# Side-chain replacements in a nanobody directed at an HTH cro/C1-type protein

Target, an HTH cro/C1-type domain-containing protein from Ligilactobacillus agilis: MFDSKNRVRELRLNYKMTQDDLANILNVKRNQVSRIETGQRALTLENMWVLADYFHVSIDYLVGRDDYI

Starting nanobody (VHH), numbered sequentially along the chain: QVQLQESGGGLVQAGGSLRLSCTTSGLTDSIYFMSWFRQAPGEEREFVGAIDVKDGDTDYADSVKGRFTISRDNAKNTFYLQMNSLKTEDTAVYYCAAEVLLGPGSSFVEEYWGQGTQVTVSS

The two are predicted to dock like this:
């Protein structure tokens, strides 16, 4: 099974943001953000690009493959 | 500031049921999202389920879907996790976590966690 682990929830909360805030950035519904955060929906490449840029982290860090931002 | 306390954990036979409570106090009207997580010894904490307080929308990890149900009792400031058809792999410490809207115009989020309650499922 593909490992859908990611740091989206941690990064969002560190930035003090709601799931709705992130949904607006990604142009998706709030429940899709919730599913991304819990690993029930995979990040798309576009999601990875946008969020890595927004949070100022590498994609490897964002998807949990690396501990280096 | 919000405080959370889990209760209702204990020892239960496989196939049985257990209901956990997450009692909230403080700025409870500002809680907009509540999640249950669990952690078994030597394991990373894993998501169990969540409820959006505004519209009642729930979501569950695949491993518990159909067996666990989250609900809320506003009058008692309490969220519940009803766990049915329990399996030995459900053995863990269960935590509730709340996301709370704070600041002027409810503009930013803080997260609060409970202390956890042990659930042990014996075969």
């Amino acid at each position: 099974m593909f490992d859908s682990k990611n740091r989206v929830r941690e990064l969002r909360l560190n930035y003090k943001m709601t799931q709705d805030d992130l949904a607006n950035i990604l142009n998706v519904k709030r429940n899709q953000v919730s599913r991304i955060e819990t690993g029930q929906r995979a990040l798309t490449l576009e999601n990875m690009w946008v969020l890595a840029d927004y949070f100022h982290v590498s994609i490897d860090y964002l998807v949990g493959r690396d501990d280096y931002i | 500031q919000v405080q959370l306390q889990e209760s209702g954990g204990g020892l239960v036979q496989a196939g049985g049921s257990l209901r956990l409570s997450c009692t909230t106090s403080g700025l409870t009207d500002s809680i907009y999202f509540m999640s249950w997580f669990r952690q078994a010894p030597g394991e990373e904490r894993e998501f169990v389920g969540a409820i959006d307080v505004k519209d009642g929308d729930t979501d569950y990890a695949d491993s518990v879907k159909g067996r666990f149900t989250i609900s809320r009792d506003n009058a008692k400031n309490t969220f519940y996790l009803q766990m049915n058809s329990l399996k030995t792999e459900d053995t863990a410490v269960y935590y509730c976590a709340a996301e709370v809207l704070l600041g002027p115009g409810s503009s930013f989020v803080e997260e609060y966690w409970g202390q956890g309650t042990q659930v042990t499922v014996s075969s």

All structures and outcomes here come from structure prediction, and none has been tested experimentally.

The site spans helical target residues, including R9, R12, L13, Q19, R30, S34, R35 and T38, and the loop residues K16, M17, T18 and Q40. The starting nanobody meets target T18 and Q19 with CDR1, R30 and R35 with CDR2, and the stretch from R9 to T18 with CDR3. Its framework residues F37 and F47 rest against target R9 and T38. All replacements are in the nanobody, and each design is compared with the working design, the best so far.

## 1. D52E/D59W/E99T

The D52E/D59W/E99T variant is predicted to be a much worse binder than the starting design. In CDR2, D52 and D59 form salt bridges with target R30 and R35, and in CDR3, E99 pairs with target R12. The replacements lengthen one acid and remove the others, which may suit this basic surface poorly. The variant cannot be placed reliably and is dropped.

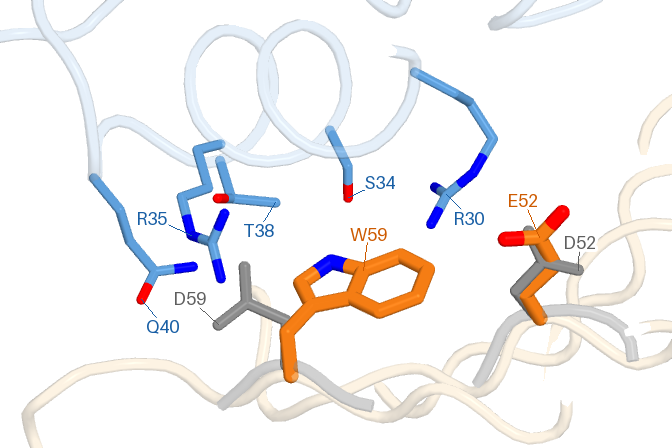
D59W and D52E, overlaid on the earlier pose near target R30, S34 and R35, with old side chains gray, new ones orange and target residues blue. The close-ups each come from a single predicted structure, whose polar contacts are dashed; the text counts only contacts that most of the models share.

## 2. F33R/F108V

With F33R/F108V, the predicted association with the target improves. In CDR1, F33 only rests against target Q19, whereas R33 also hydrogen-bonds to Q19 and S34, despite the like charge of target R30 nearby. V108 in CDR3 keeps the contact with target K16, and D59 gains a hydrogen bond to target S34. The added polar contacts plausibly explain the gain, and this becomes the working design.

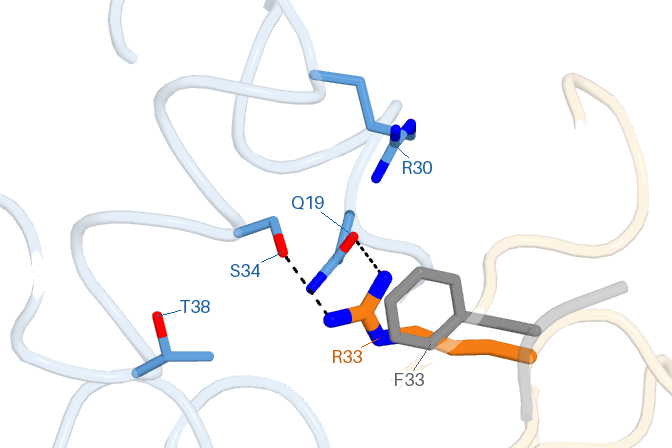
F33R with target Q19, R30 and S34.

## 3. Y32F/D59N

The predicted effect of Y32F/D59N on binding is strongly unfavorable. F32 in CDR1 loses the tyrosine's hydrogen bond to target D20 and its contact with T18. N59 still hydrogen-bonds to target S34 and touches R35, but cannot form a salt bridge. D57 picks up a bridge to target R35, apparently without compensating. Neither replacement is kept.

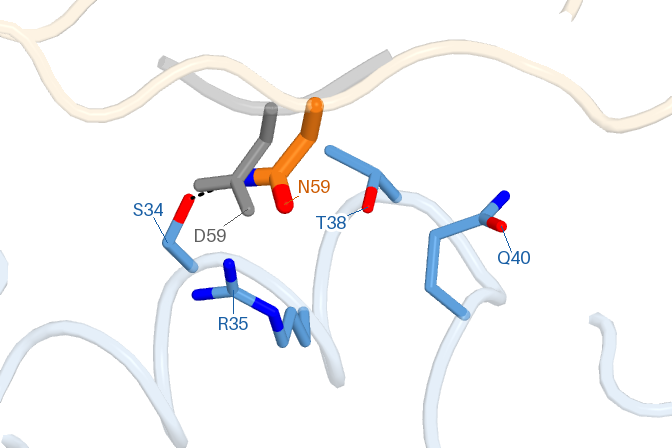
D59N with target S34, R35 and Q40.

## 4. R33K/D52W/D59Y/A97E

The R33K/D52W/D59Y/A97E variant looks, as modelled, like a far worse binder than the working design. Aromatic rings replace the acids that pair with target R30 and R35, lysine shortens the side chain reaching Q19 and S34, and an acid is added near R9. No dependable pose emerges, so the new contacts are unknown. The variant is set aside.

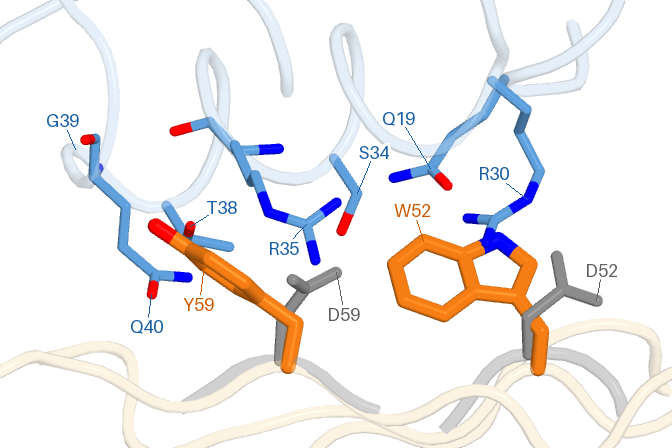
D59Y and D52W, overlaid on the earlier pose near target R30, S34 and R35.

## 5. Y32S/S35E/K54R

With Y32S/S35E/K54R, the modelled association improves, and all three replacements are carried forward. In CDR1, S35 only grazes target R9, while the longer, acidic E35 forms a salt bridge with it. R54 in CDR2 just reaches target D20, where K54 had no steady partner. S32 gives up the contacts with target T18 and D20. The tyrosine is thus dispensable here, which points toward D59N as the cause of the loss in design 3.

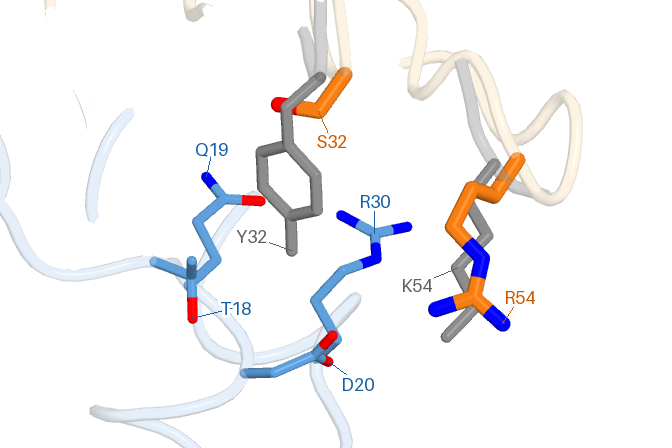
Y32S and K54R with target T18, D20 and R30.

## 6. D52N/V109W

D52N/V109W is predicted to be strongly unfavorable for binding. N52 keeps the shape of the aspartate but lacks the charge that pairs with target R30. V109 in CDR3 lies against target K16, M17 and T18, with a backbone-to-backbone hydrogen bond to K16, and tryptophan may be too bulky there. The variant has no well-defined pose and is dropped.

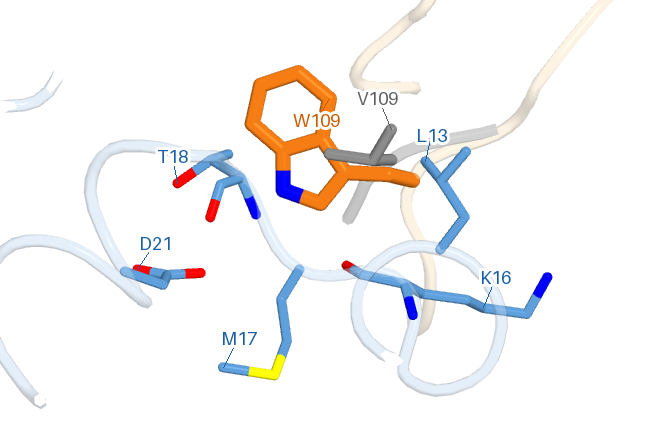
V109W, overlaid on the earlier pose near target K16, M17 and T18.

## 7. D55K/D59E

The D55K/D59E variant is expected to be a worse binder than the working design. In CDR2, K55 turns a salt bridge with target R30 into a meeting of like charges. E59 hydrogen-bonds to target S34, T38 and Q40 but loses the bridge to R35. The added hydrogen bonds apparently do not make up for the lost charge pairing, and the working design stands.

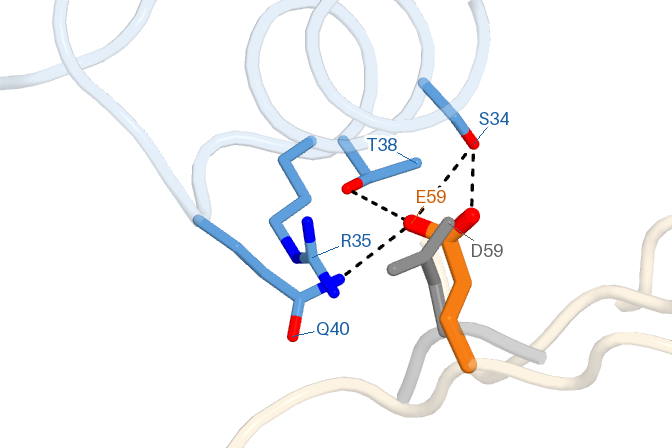
D59E with target S34, R35, T38 and Q40.

## 8. R33S/D52L/S107M/E110K

With R33S/D52L/S107M/E110K, the predicted association deteriorates sharply. Serine is probably too short to bond with target Q19 and S34 as R33 does, and leucine offers R30 no charge. In CDR3, the acid paired with target K16 becomes a base, while position 107, at the edge of K16, grows larger. No trustworthy pose separates these effects, and none of the replacements is kept.

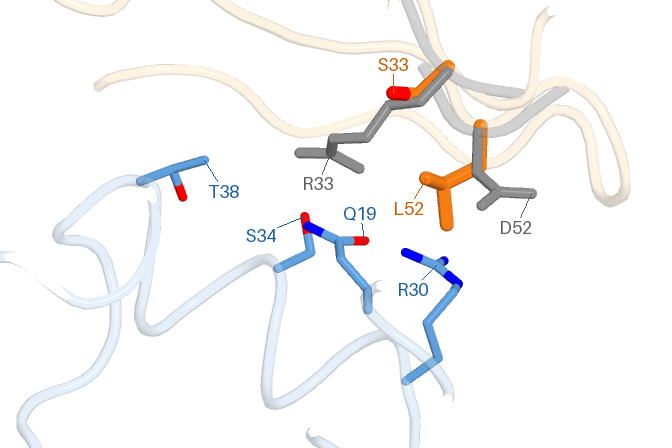
R33S and D52L, overlaid on the earlier pose near target Q19, R30 and S34.

## 9. E35Q/D52N/D55S

The computed effect of E35Q/D52N/D55S on binding is strongly unfavorable. Each replacement neutralizes an acid that pairs with a target arginine: E35 with R9, and D52 and D55 with R30. The variant cannot be positioned with confidence and is discarded. Polarity without charge seems insufficient at one or more of these positions.

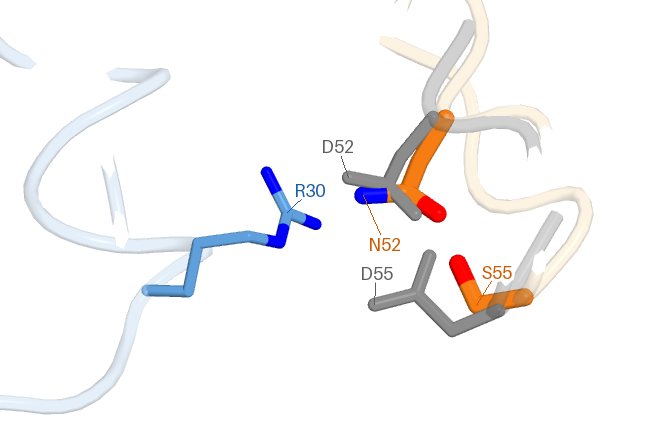
D52N and D55S, overlaid on the earlier pose near target R30.

## 10. R33K/V108L/E110Q

The R33K/V108L/E110Q variant looks like a worse binder in the prediction and is not retained. K33 keeps the hydrogen bond to target Q19 but loses the one to S34, consistent with lysine lacking arginine's forked tip. At target K16, L108 makes only marginal contact, and Q110 reduces the salt bridge to a hydrogen bond.

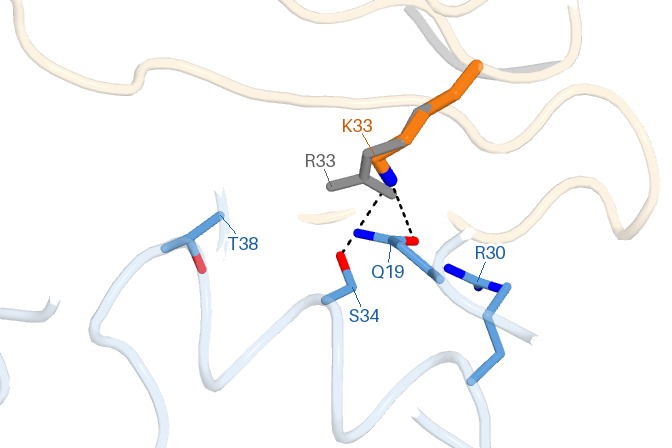
R33K with target Q19, R30 and S34.

## 11. R33A/D52E/D57Q

With R33A/D52E/D57Q, the modelled association deteriorates greatly. Alanine removes the side chain that bonds to target Q19 and S34, and Q57 in CDR2 lacks the charge with which D57 bridges target R30 and R35. E52 stays acidic but is longer than the aspartate facing target R30. The pose is too uncertain to apportion the loss, and the variant is dropped.

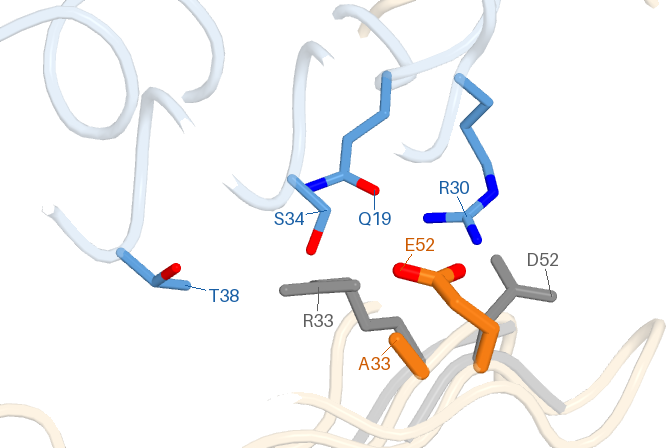
R33A and D52E, overlaid on the earlier pose near target Q19, R30 and S34.

## 12. D59Y/A97Y/E99Q

D59Y/A97Y/E99Q has a large unfavorable effect on predicted binding. Y59 removes the acid that engages target S34 and R35, and Y97 puts a ring where a small CDR3 residue skims target R9. Q99 gives up the charge that pairs with target R12 but also lies near the acidic E37. No reliable complex is obtained, and the working design is unchanged.

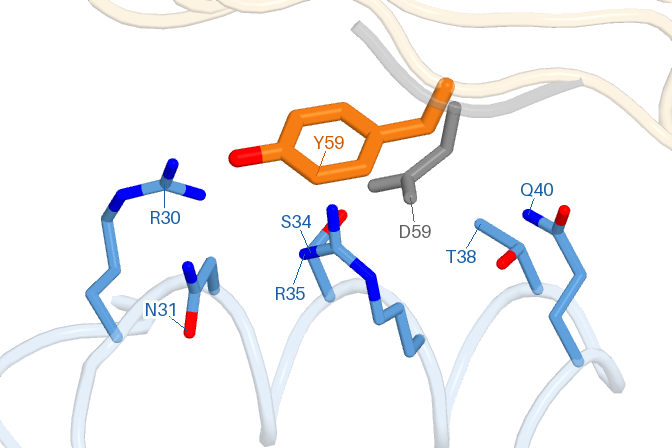
D59Y, overlaid on the earlier pose near target S34, R35 and T38.

## 13. R54L/A97D/L101V/E111Q

The R54L/A97D/L101V/E111Q variant is predicted to be a worse binder and is set aside. In CDR3, D97 gains a salt bridge with target R9, but Q111 loses one and now only brushes R9 and L13. L54 loses the slight contact with target D20, and V101 remains marginal at T18. An acid at 97 may be a poor substitute for E111, which also covers target L13.

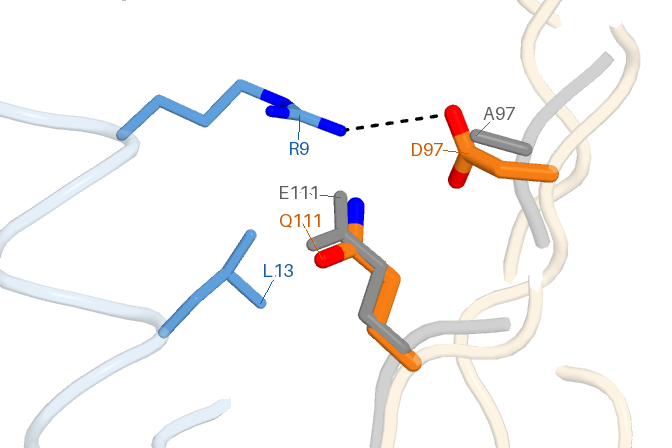
E111Q and A97D with target R9 and L13.

## 14. D57R/V108T/V109Y

With D57R/V108T/V109Y, the computed association deteriorates sharply. R57 puts a positive charge where an acid pairs with target R30 and R35, so repulsion is likely. T108 makes the contact with target K16 more polar, and Y109 adds bulk beside M17 and T18. The variant finds no convincing pose and is not kept.

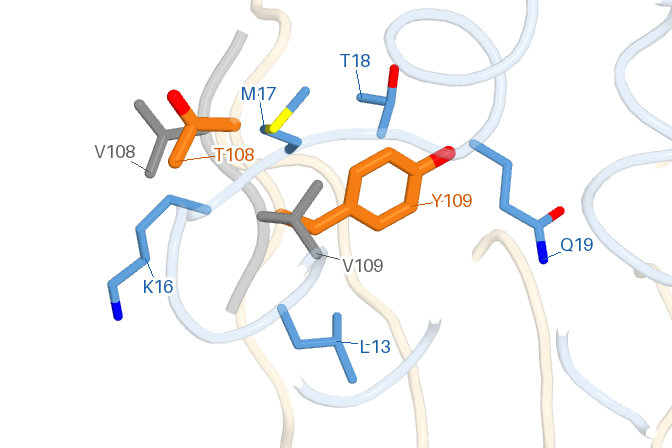
V109Y and V108T with target K16, M17 and T18.

## 15. D55E/V109F

The predicted effect of D55E/V109F on binding is strongly unfavorable. E55 preserves the charge facing target R30, and F109 stays hydrophobic at target K16, M17 and T18, yet the pose becomes unreliable. Both side chains are larger, suggesting that at least one position has a tight geometric requirement. The variant is dropped.

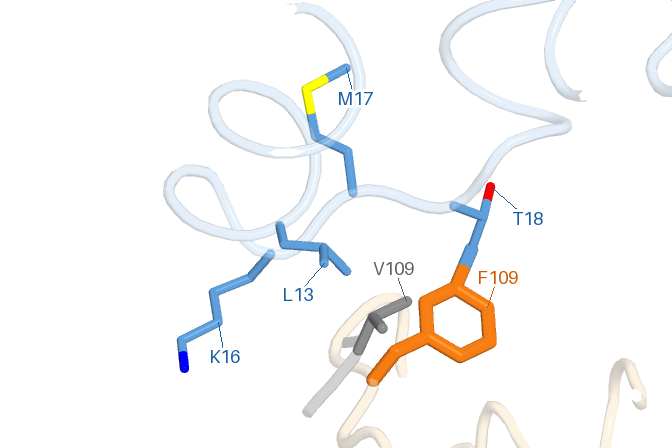
V109F with target K16, M17 and T18.

## 16. E99Q/P104S/S107I/V108W

The E99Q/P104S/S107I/V108W variant is modelled as a better binder and becomes the working design. All four replacements lie in CDR3. Q99 trades the salt bridge with target R12 for a hydrogen bond, keeps its contact with L13 and removes a like charge near E37. W108 lies against target K16, while S104 and I107 have no steady partner. E110 gains close contact with target K16, and D59 with T38, though E35 now sits near target E37. No single replacement can be credited.

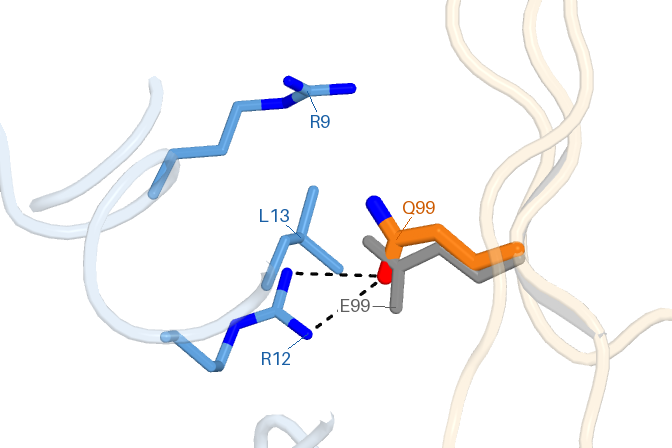
E99Q with target R9, R12 and L13.

## 17. T58L/A97Y/L101Y

With T58L/A97Y/L101Y, the predicted association deteriorates greatly. Y97 and Y101 turn marginal contacts with target R9 and T18 into close ones, while L58 in CDR2 still only grazes R35. However, F37 loses its contact with target R9, and R33 moves near that like charge and no longer rests against target Q19. The rings may disturb an established fit, and the replacements are not kept.

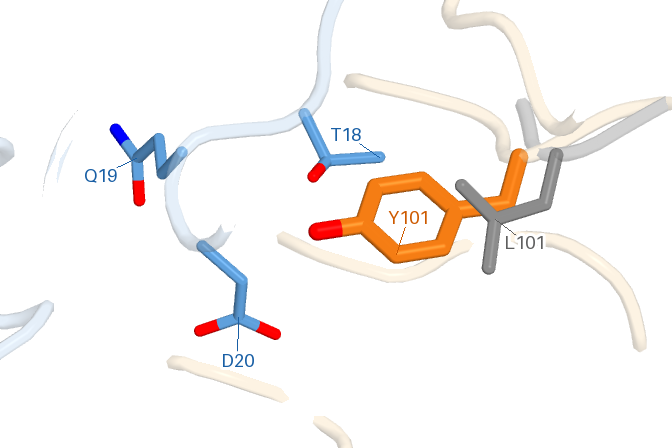
L101Y with target T18, Q19 and D20.

## 18. D57N/T58H/V109I

D57N/T58H/V109I is expected to be strongly unfavorable for binding. N57 removes the charge shared by target R30 and R35, H58 adds a ring near R35, and I109 slightly enlarges the residue against M17 and T18. The lost charge is a plausible cause, but there is no dependable pose to confirm it. The working design stands.

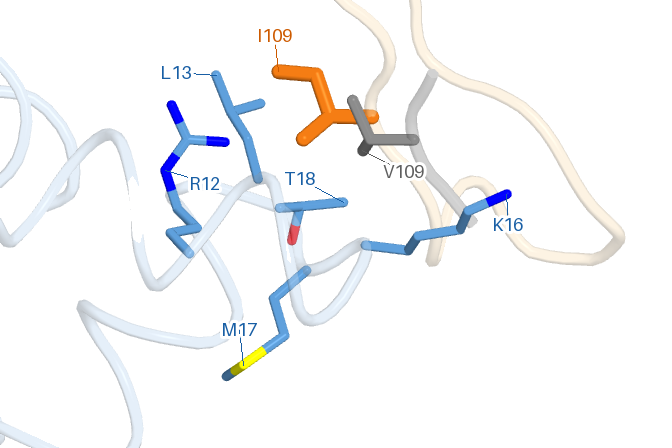
V109I with target K16, M17 and T18.

## 19. E35S/Q99E

The E35S/Q99E variant looks, in the prediction, like neither a better nor a worse binder and is not adopted. S35 loses the salt bridge with target R9, along with the like-charge approach to E37. E99 restores the bridge to target R12, and framework E44 gains one with target K5. These changes may offset each other, so neither E35 nor Q99 is shown to help on its own.

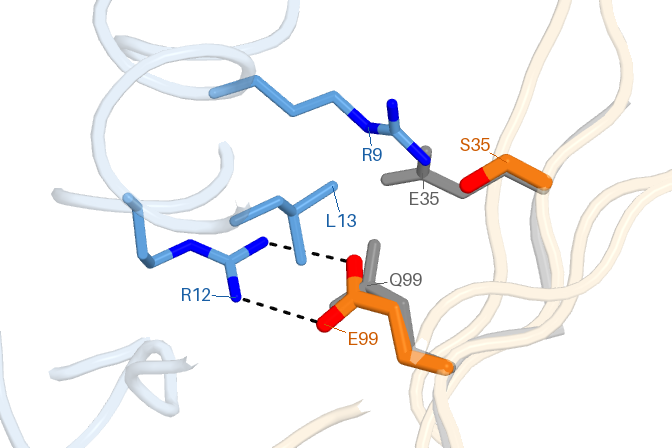
Q99E and E35S with target R9, R12 and L13.

## The best design and what the target favors

The best design overall is design 16: QVQLQESGGGLVQAGGSLRLSCTTSGLTDSISRMEWFRQAPGEEREFVGAIDVRDGDTDYADSVKGRFTISRDNAKNTFYLQMNSLKTEDTAVYYCAAQVLLGSGSIWVEEYWGQGTQVTVSS

It differs from the start by Y32S/F33R/S35E/K54R/E99Q/P104S/S107I/F108W and is predicted to bind far better, with a confidently modelled interface. In this complex, R54 forms a salt bridge with target D20, and framework Y60 and K65 hydrogen-bond to target Q40.

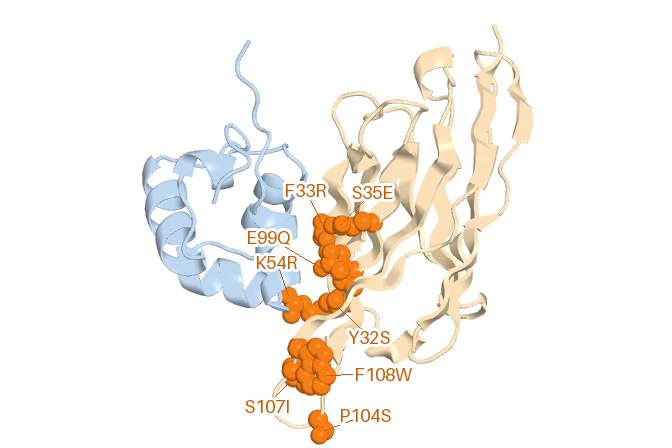
The whole final complex, with the target pale blue, the nanobody pale orange and side chains that differ from the start as orange spheres.

The predictions favor aspartates at nanobody positions 52, 55, 57 and 59, facing target R30 and R35. Every design that alters one fares worse, even with glutamate, although none of these replacements is tested alone. They also favor arginine at 33 for hydrogen bonds to target Q19 and S34, and glutamates at 110 and 111 for target K16 and R9. Glutamate at 35 with glutamine at 99 serves about as well as serine with glutamate, so an acid facing either target R9 or R12 from these positions may suffice.

Along target K16, M17 and T18, the predictions favor valine at 109, with its backbone hydrogen bond to K16. Position 108 appears more tolerant, since valine and tryptophan both occur in improved designs. They disfavor neutralizing or reversing the CDR2 acids, enlarging residue 109, and replacing the small A97 with an acid or a ring, even where the new side chain adds a contact.